Mutating a minibinder against a YceI-like protein

The starting design is a helical minibinder of 68 residues that rests its first and third helices against the target, a lipid/polyisoprenoid-binding YceI-like domain-containing protein from Flavobacteriia. Every structure and binding outcome here is computed, not measured.

Target sequence: MKKIFALAALGLTLAASAQKLTSKDTQVHINASTPVEDIDAVLNNAVGILNTETNEAVWQLQIQSFTFKRALMQEHFNENYMESTKFPKATLRAKIGGVTDWKKPATYKGGVKGQMEIHGVTKDVNIPITITVNKDGSVSIESEFSVHTADYGIKIPTLVVSKIAEDVKVTVKSTLKGA

Starting binder: MEEKLRRENMHAFYVKAAKVGEKLGDNKEYFKMLAEYIEKLENAKDEEEFYRLYKEYKKKAEELLKKA

Computed backbone of the complex, before any changes:
């Protein structure tokens, strides 16, 4: 009883030290098109944290890190749509579902359920994800989903007759590793 | 400059110009400046000239916003 308990306690201690995985290079791609403009931008420095003991995860990015091909479009996105000086970050706080064993290499079809904050507005989300537990113990998460711009208060003045894109396609690729 | 790019650039300008106009209201100095920059921006020969003129417009618009 005591020897078995001590082994279990030691094993939990070692597993706890390895259960926090991070990324500093999570990639986010946004894409939307309208008759008057294309939104197409990439960010490669989003931060992610995953606790495999609790299935809790946080991703955060700086809006001003999105890179557009044209400088004027990047400035337009930041100032006129995102107001990125006032609302500099987007954040997802979520629980990951669908993984049965974080220590065994496998690929899962799962989901994140939590709260997404964009443009100072927080919304509940439930997003399907693909989760790969890699042989080296890292975790790769991939997803594609849509953000409806009006849900987050992203709008232009009514005197401008053109519309912004109603839906922005978001593609995320995140590989989280132990410290 | 390609017509698609000109359209995108002018749309970005009109969105910014409308946001500034909402803050300034009925401001004769602003409307005079706006008419000047509409002409300059429509006649910009390339992306570099457009962006330079756009940045000039923005600087002058910010000065007007500070006075209001």
């Amino acid at each position: 009883m005591k020897k078995i308990f001590a082994l279990a306690a030691l094993g939990l201690t070692l597993a706890a030290s390895a259960q926090k995985l991070t990324s500093k290079d999570t990639q986010v791609h946004i894409n939307a098109s309208t008759p008057v403009e294309d939104i197409d931008a990439v960010l490669n420095n989003a931060v992610g944290i995953l606790n495999t003991e609790t299935n809790e995860a946080v991703w955060q990015l700086q809006i001003q890190s999105f890179t557009f091909k044209r400088a004027l479009m990047q400035e337009h996105f930041n100032e006129n749509y995102m107001e990125s000086t006032k609302f500099p970050k987007a954040t997802l706080r979520a629980k990951i579902g669908g993984v049965t064993d974080w220590k065994k290499p496998a690929t899962y079809k799962g989901g994140v359920k939590g709260q997404m904050e964009i443009h100072g507005v927080t919304k509940d989300v439930n997003i399907p994800i693909t989760i790969t537990v890699n042989k080296d113990g890292s975790v790769s998460i991939e997803s594609e989903f849509s953000v409806h711009t009006a849900d987050y208060g992203i709008k232009i003045p009514t005197l401008v007759v053109s519309k912004i894109a109603e839906d922005v396609k978001v593609t995320v690729k995140s590989t989280l590793k132990g410290a | 400059m390609e017509e698609k790019l000109r359209r995108e650039n002018m749309h970005a300008f009109y969105v910014k110009a409308a946001k500034v106009g909402e803050k300034l209201g009925d401001n004769k100095e602003y409307f005079k400046m706006l008419a000047e920059y509409i002409e300059k921006l429509e006649n910009a020969k390339d992306e570099e000239e457009f962006y330079r003129l756009y940045k000039e417009y923005k600087k002058k618009a910010e000065e007007l916003l500070k006075k209001a």

Binder helix 1 runs from the target's V36, E37 and D38, past the helical stretch containing H76 and N80, to a loop around P157. Helix 3 gathers the binder's F50, Y51 and Y54 around target L72. Salt bridges link binder K4 to target D38, binder E8 and E47 to target R70, binder K16 to target E79, and binder K58 to target E75 and E79. Each step mutates the best design so far, called the parent.

Step 1 combines K4Y, E8Y and Y51L, and the variant is predicted to bind far more weakly. It cannot be placed reliably on the target. The mutations remove the charges paired with target D38 and R70, along with the tyrosine that hydrogen-bonds to target E75, and any of these losses could contribute.

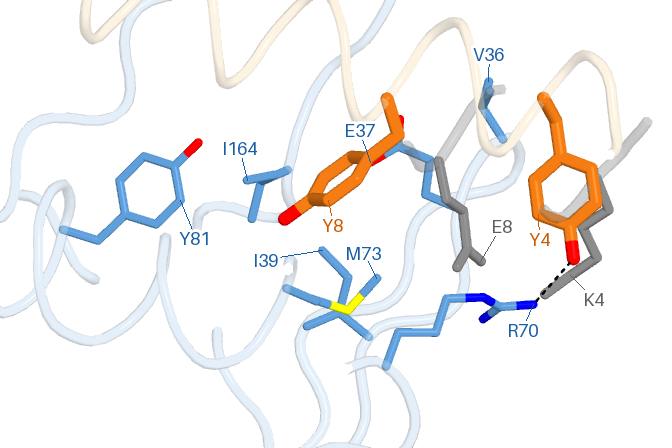
E8Y and K4Y near target V36, E37, R70 and M73, with old side chains in gray, new ones in orange and target residues in blue. Dashes in these pictures mark polar contacts in a single prediction; only those that persist from model to model count as bonds in the text.

Step 2 makes R7L, K16N and K55Y, giving a much poorer predicted binder with no dependable pose. In the parent, R7 and K55 only graze the target, while K16 pairs with target E79. That makes K16N a plausible cause, though its effect is not isolated.

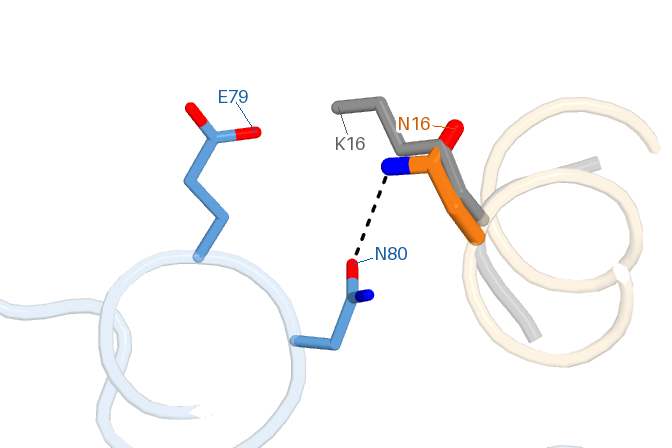
K16N beside target E79 and N80.

Step 3, E8V alone, is expected to yield a weaker binder. The glutamate lies against target E37 and pairs with R70, despite sitting near the like charge of D38. Valine instead touches target V36 and M73. Binder E47 gains contact with target R70, while binder K4 loses its salt bridge. The new nonpolar contacts apparently do not make up for what glutamate offers.

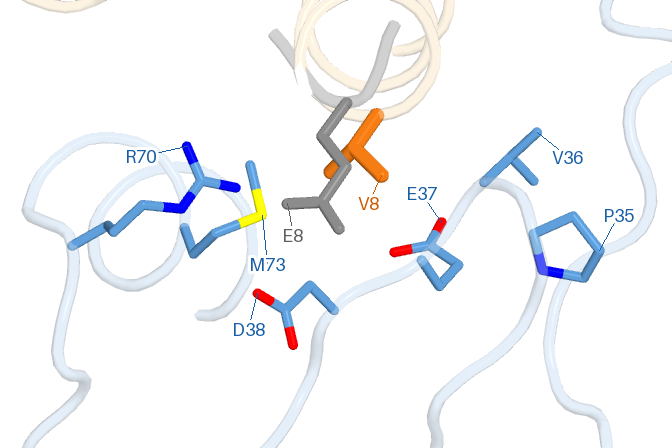
E8V among target V36, E37, D38, R70 and M73.

Step 4 tries E8H, which is predicted to bind far more weakly. Its placement is uncertain, so there are no new contacts to read. A mostly neutral ring may fit between target E37 and R70 less readily than a flexible acid.

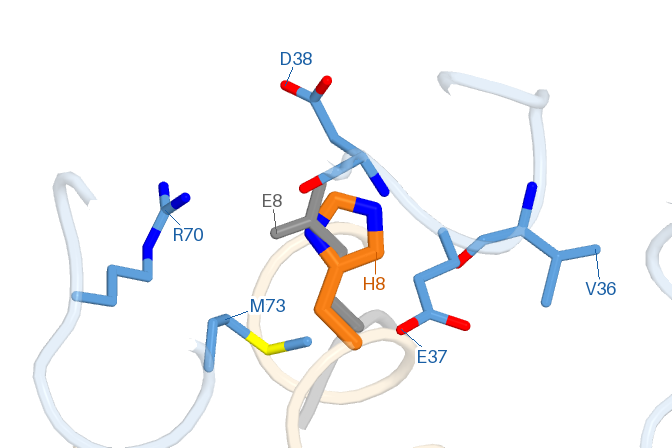
E8H with target V36, E37, D38, R70 and M73.

Step 5 pairs F50I with Y51F, and a much weaker binder is expected. Both original rings touch target L72. Isoleucine replaces one of them, and phenylalanine lacks the hydroxyl that bonds to target E75. With no trustworthy complex, it is unclear which loss matters more.

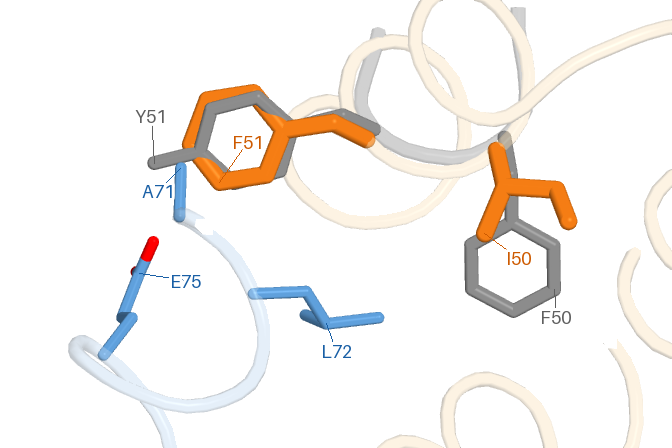
Y51F and F50I next to target A71, L72 and E75.

Step 6 brings E8F and N9V, making a far poorer predicted binder that finds no settled position. The parent holds target R70 with a salt bridge from E8 and a hydrogen bond from N9. Neither new side chain can form those bonds, which may be part of the cost.

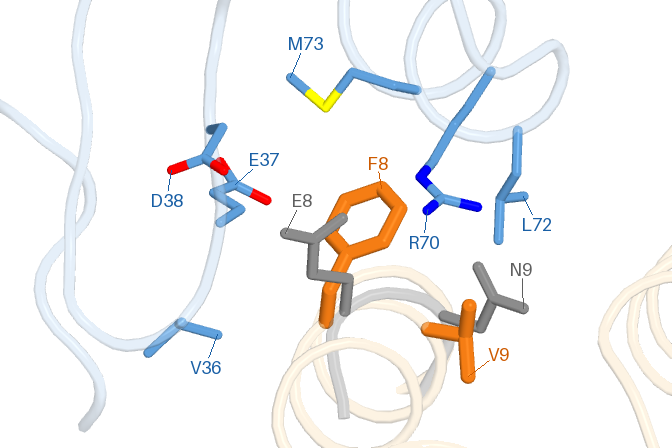
E8F and N9V near target E37, R70, L72 and M73.

Step 7 introduces K4N and E62K, and the design is predicted to bind more tightly. Binder N4 gives up the salt bridge to target D38, and position 62 has no consistent target contact before or after. The contacts do not explain the gain. Both mutations pass into the new parent.

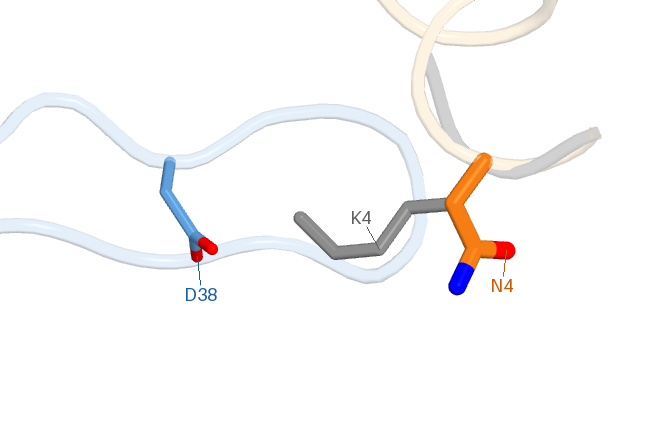
K4N beside target D38.

Step 8 adds N9F, H11Y and K16Y, producing a better predicted binder. Binder F9 trades a hydrogen bond to target R70 for packing across R70, L72 and M73, whose largely nonpolar side-chain surfaces suit a ring. Binder Y11 stays against target V36 and E37, replacing the histidine's hydrogen bonds to Y81 and S162 with contact to V160 and S162 and a bond to the S162 backbone. Binder Y16 still touches target N80 but no longer pairs with E79.

Elsewhere, the backbone of binder A12 gains a hydrogen bond to target N80, and binder E8 loses its salt bridge to target R70. Broader packing seems to outweigh the lost charge pairs, though no single mutation can take the credit. All three are carried forward.

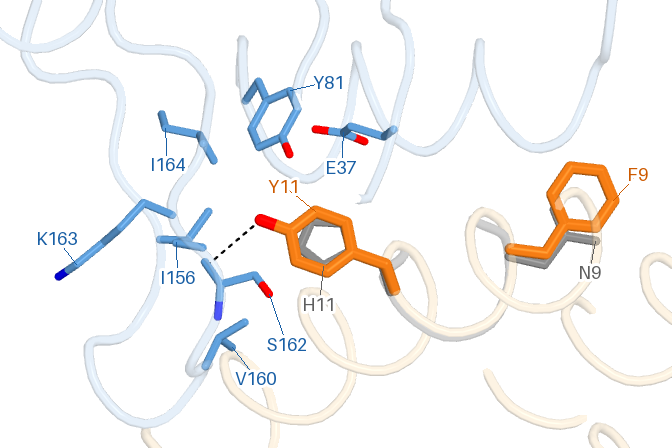
H11Y and N9F, shown with target E37, Y81, V160 and S162.

Step 9 is E22W, and the variant is expected to be a much weaker binder. Binder E22 rests against target P157, whereas the tryptophan variant has no reliable pose. The large ring may be hard to accommodate beside this loop, or the lost charge may matter.

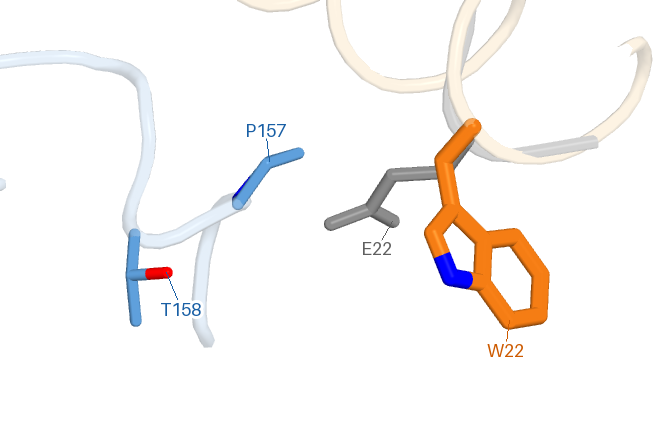
E22W laid onto the parent's pose, beside target P157 and T158.

Step 10 makes G21Y, which is predicted to bind more tightly. Glycine has no lasting contact with the target, but tyrosine reaches target L159. Binder A18 now meets that leucine too, while binder Y11 loses touch with target V160. Covering the hydrophobic leucine is the likely benefit, and Y21 joins the parent.

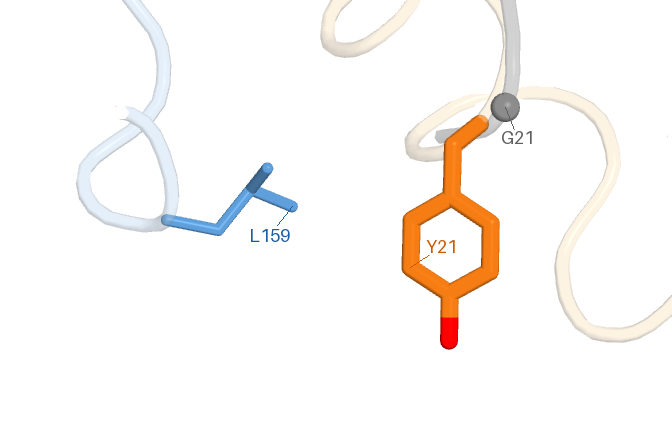
G21Y beside target L159.

Step 11 combines F9L and Y11H, and the result is a far poorer predicted binder. Leucine keeps target L72 and M73 but loses R70. Histidine keeps target V36 and E37 and bonds to Y81, but loses S162 and its backbone hydrogen bond. The reach of the larger rings probably matters at one or both positions.

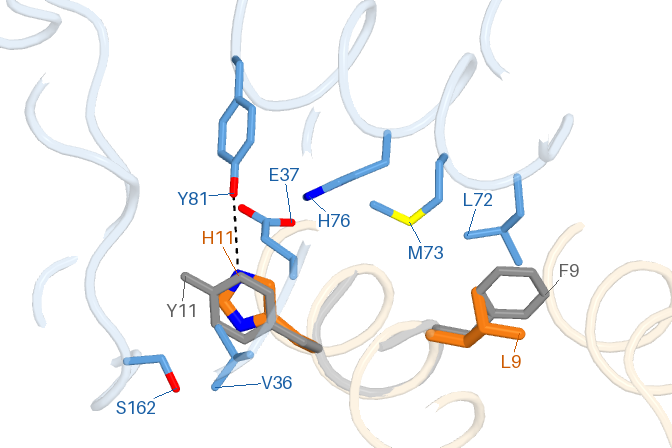
Y11H and F9L among target V36, E37, L72, M73, Y81 and S162.

Step 12, with F9S, V15L and K55R, is predicted to bind much more weakly and cannot be positioned with confidence. Serine removes the ring covering target R70, L72 and M73, and leucine may crowd the valine's site among target H76, N80 and I156. Binder K55 only brushes target E75, so it seems a less likely cause.

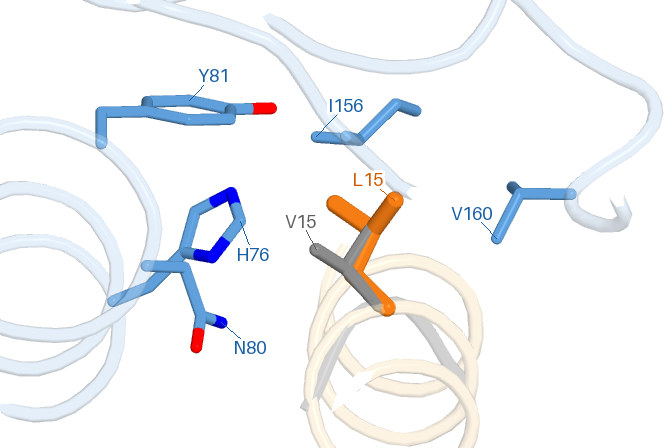
V15L laid onto the parent's pose, among target H76, N80, Y81, I156 and V160.

Step 13 makes Y16F, A18E and Y54Q, and a far weaker binder is expected. The pose is unresolved. Judging from the parent, A18E puts a charge against nonpolar target P157 and L159, Y54Q takes a ring away from target L72, and Y16F drops a hydroxyl from the residue touching target N80. Their effects cannot be separated.

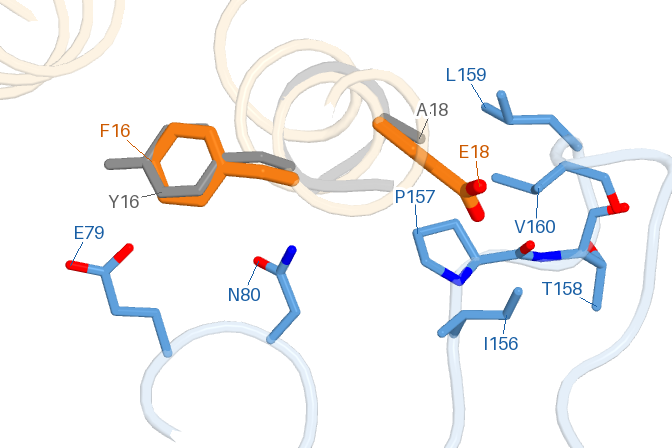
A18E and Y16F laid onto the parent's pose, near target E79, N80, P157 and L159.

Step 14 tries F9Y, and predicted binding is about unchanged. Tyrosine covers target R70, L72 and M73 as phenylalanine does, suggesting that the ring does the work and the hydroxyl adds little. The parent keeps F9.

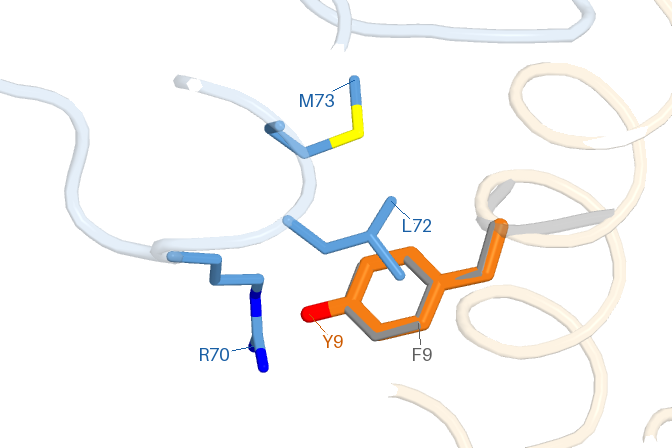
F9Y against target R70, L72 and M73.

Step 15 pairs E22F with Y51V, giving a much poorer predicted binder with no well-defined placement. A ring again replaces the glutamate beside target P157, and valine is unlikely to span target A71, L72 and E75 as tyrosine does. Either mutation could be responsible.

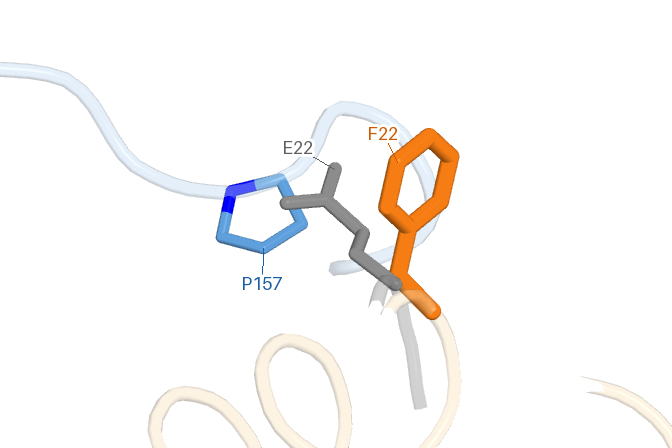
E22F laid onto the parent's pose, beside target P157.

Step 16, K62L, is predicted to bind about as tightly as the parent. Lysine only skims target E79 and leucine makes no persistent contact, consistent with a peripheral position. The parent keeps K62.

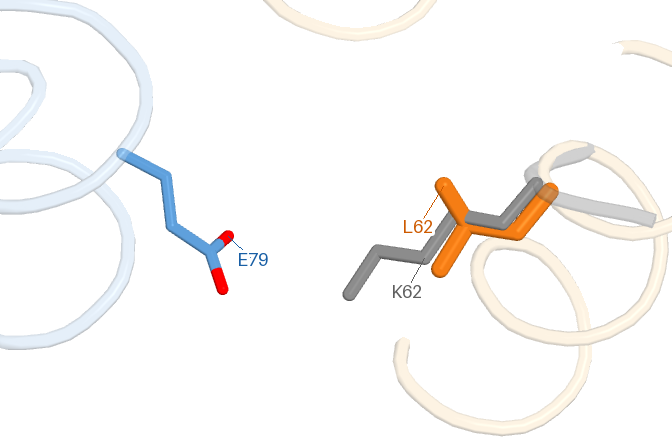
K62L near target E79.

The best design comes from step 10 and carries K4N, N9F, H11Y, K16Y, G21Y and E62K. Its interface is modelled with confidence, and it is predicted to bind far more tightly than the starting design.

Final binder: MEENLRREFMYAFYVYAAKVYEKLGDNKEYFKMLAEYIEKLENAKDEEEFYRLYKEYKKKAKELLKKA

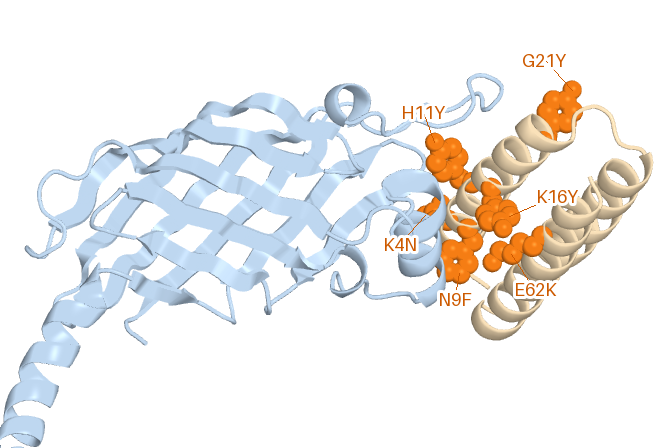
The whole final complex, with the target in pale blue, the binder in pale orange and side chains that differ from the start as orange spheres.

Against this target, the predictions favor aromatic side chains at particular places on binder helix 1: phenylalanine or tyrosine at 9 over target R70, L72 and M73, tyrosine at 11 between target V36 and S162, and tyrosine at 21 on target L159. Only the last is shown to improve predicted binding by itself. Small binder residues A12, V15 and A18 line the same face, and Y16 meets target N80. On helix 3, the favored design retains F50, Y51 and Y54 around target L72, flanked by binder E47 opposite target R70 and binder K58 opposite target E75 and E79.

The predictions also favor keeping glutamate at binder positions 8 and 22, avoiding rings at either and valine at 8. Shrinking the ring at 9 or 11, altering the helix 3 aromatics, enlarging V15 and charging A18 all look unfavorable, although that evidence comes only from combined mutations. The starting salt bridges from binder K4 and K16 can both be given up in a design predicted to bind more tightly.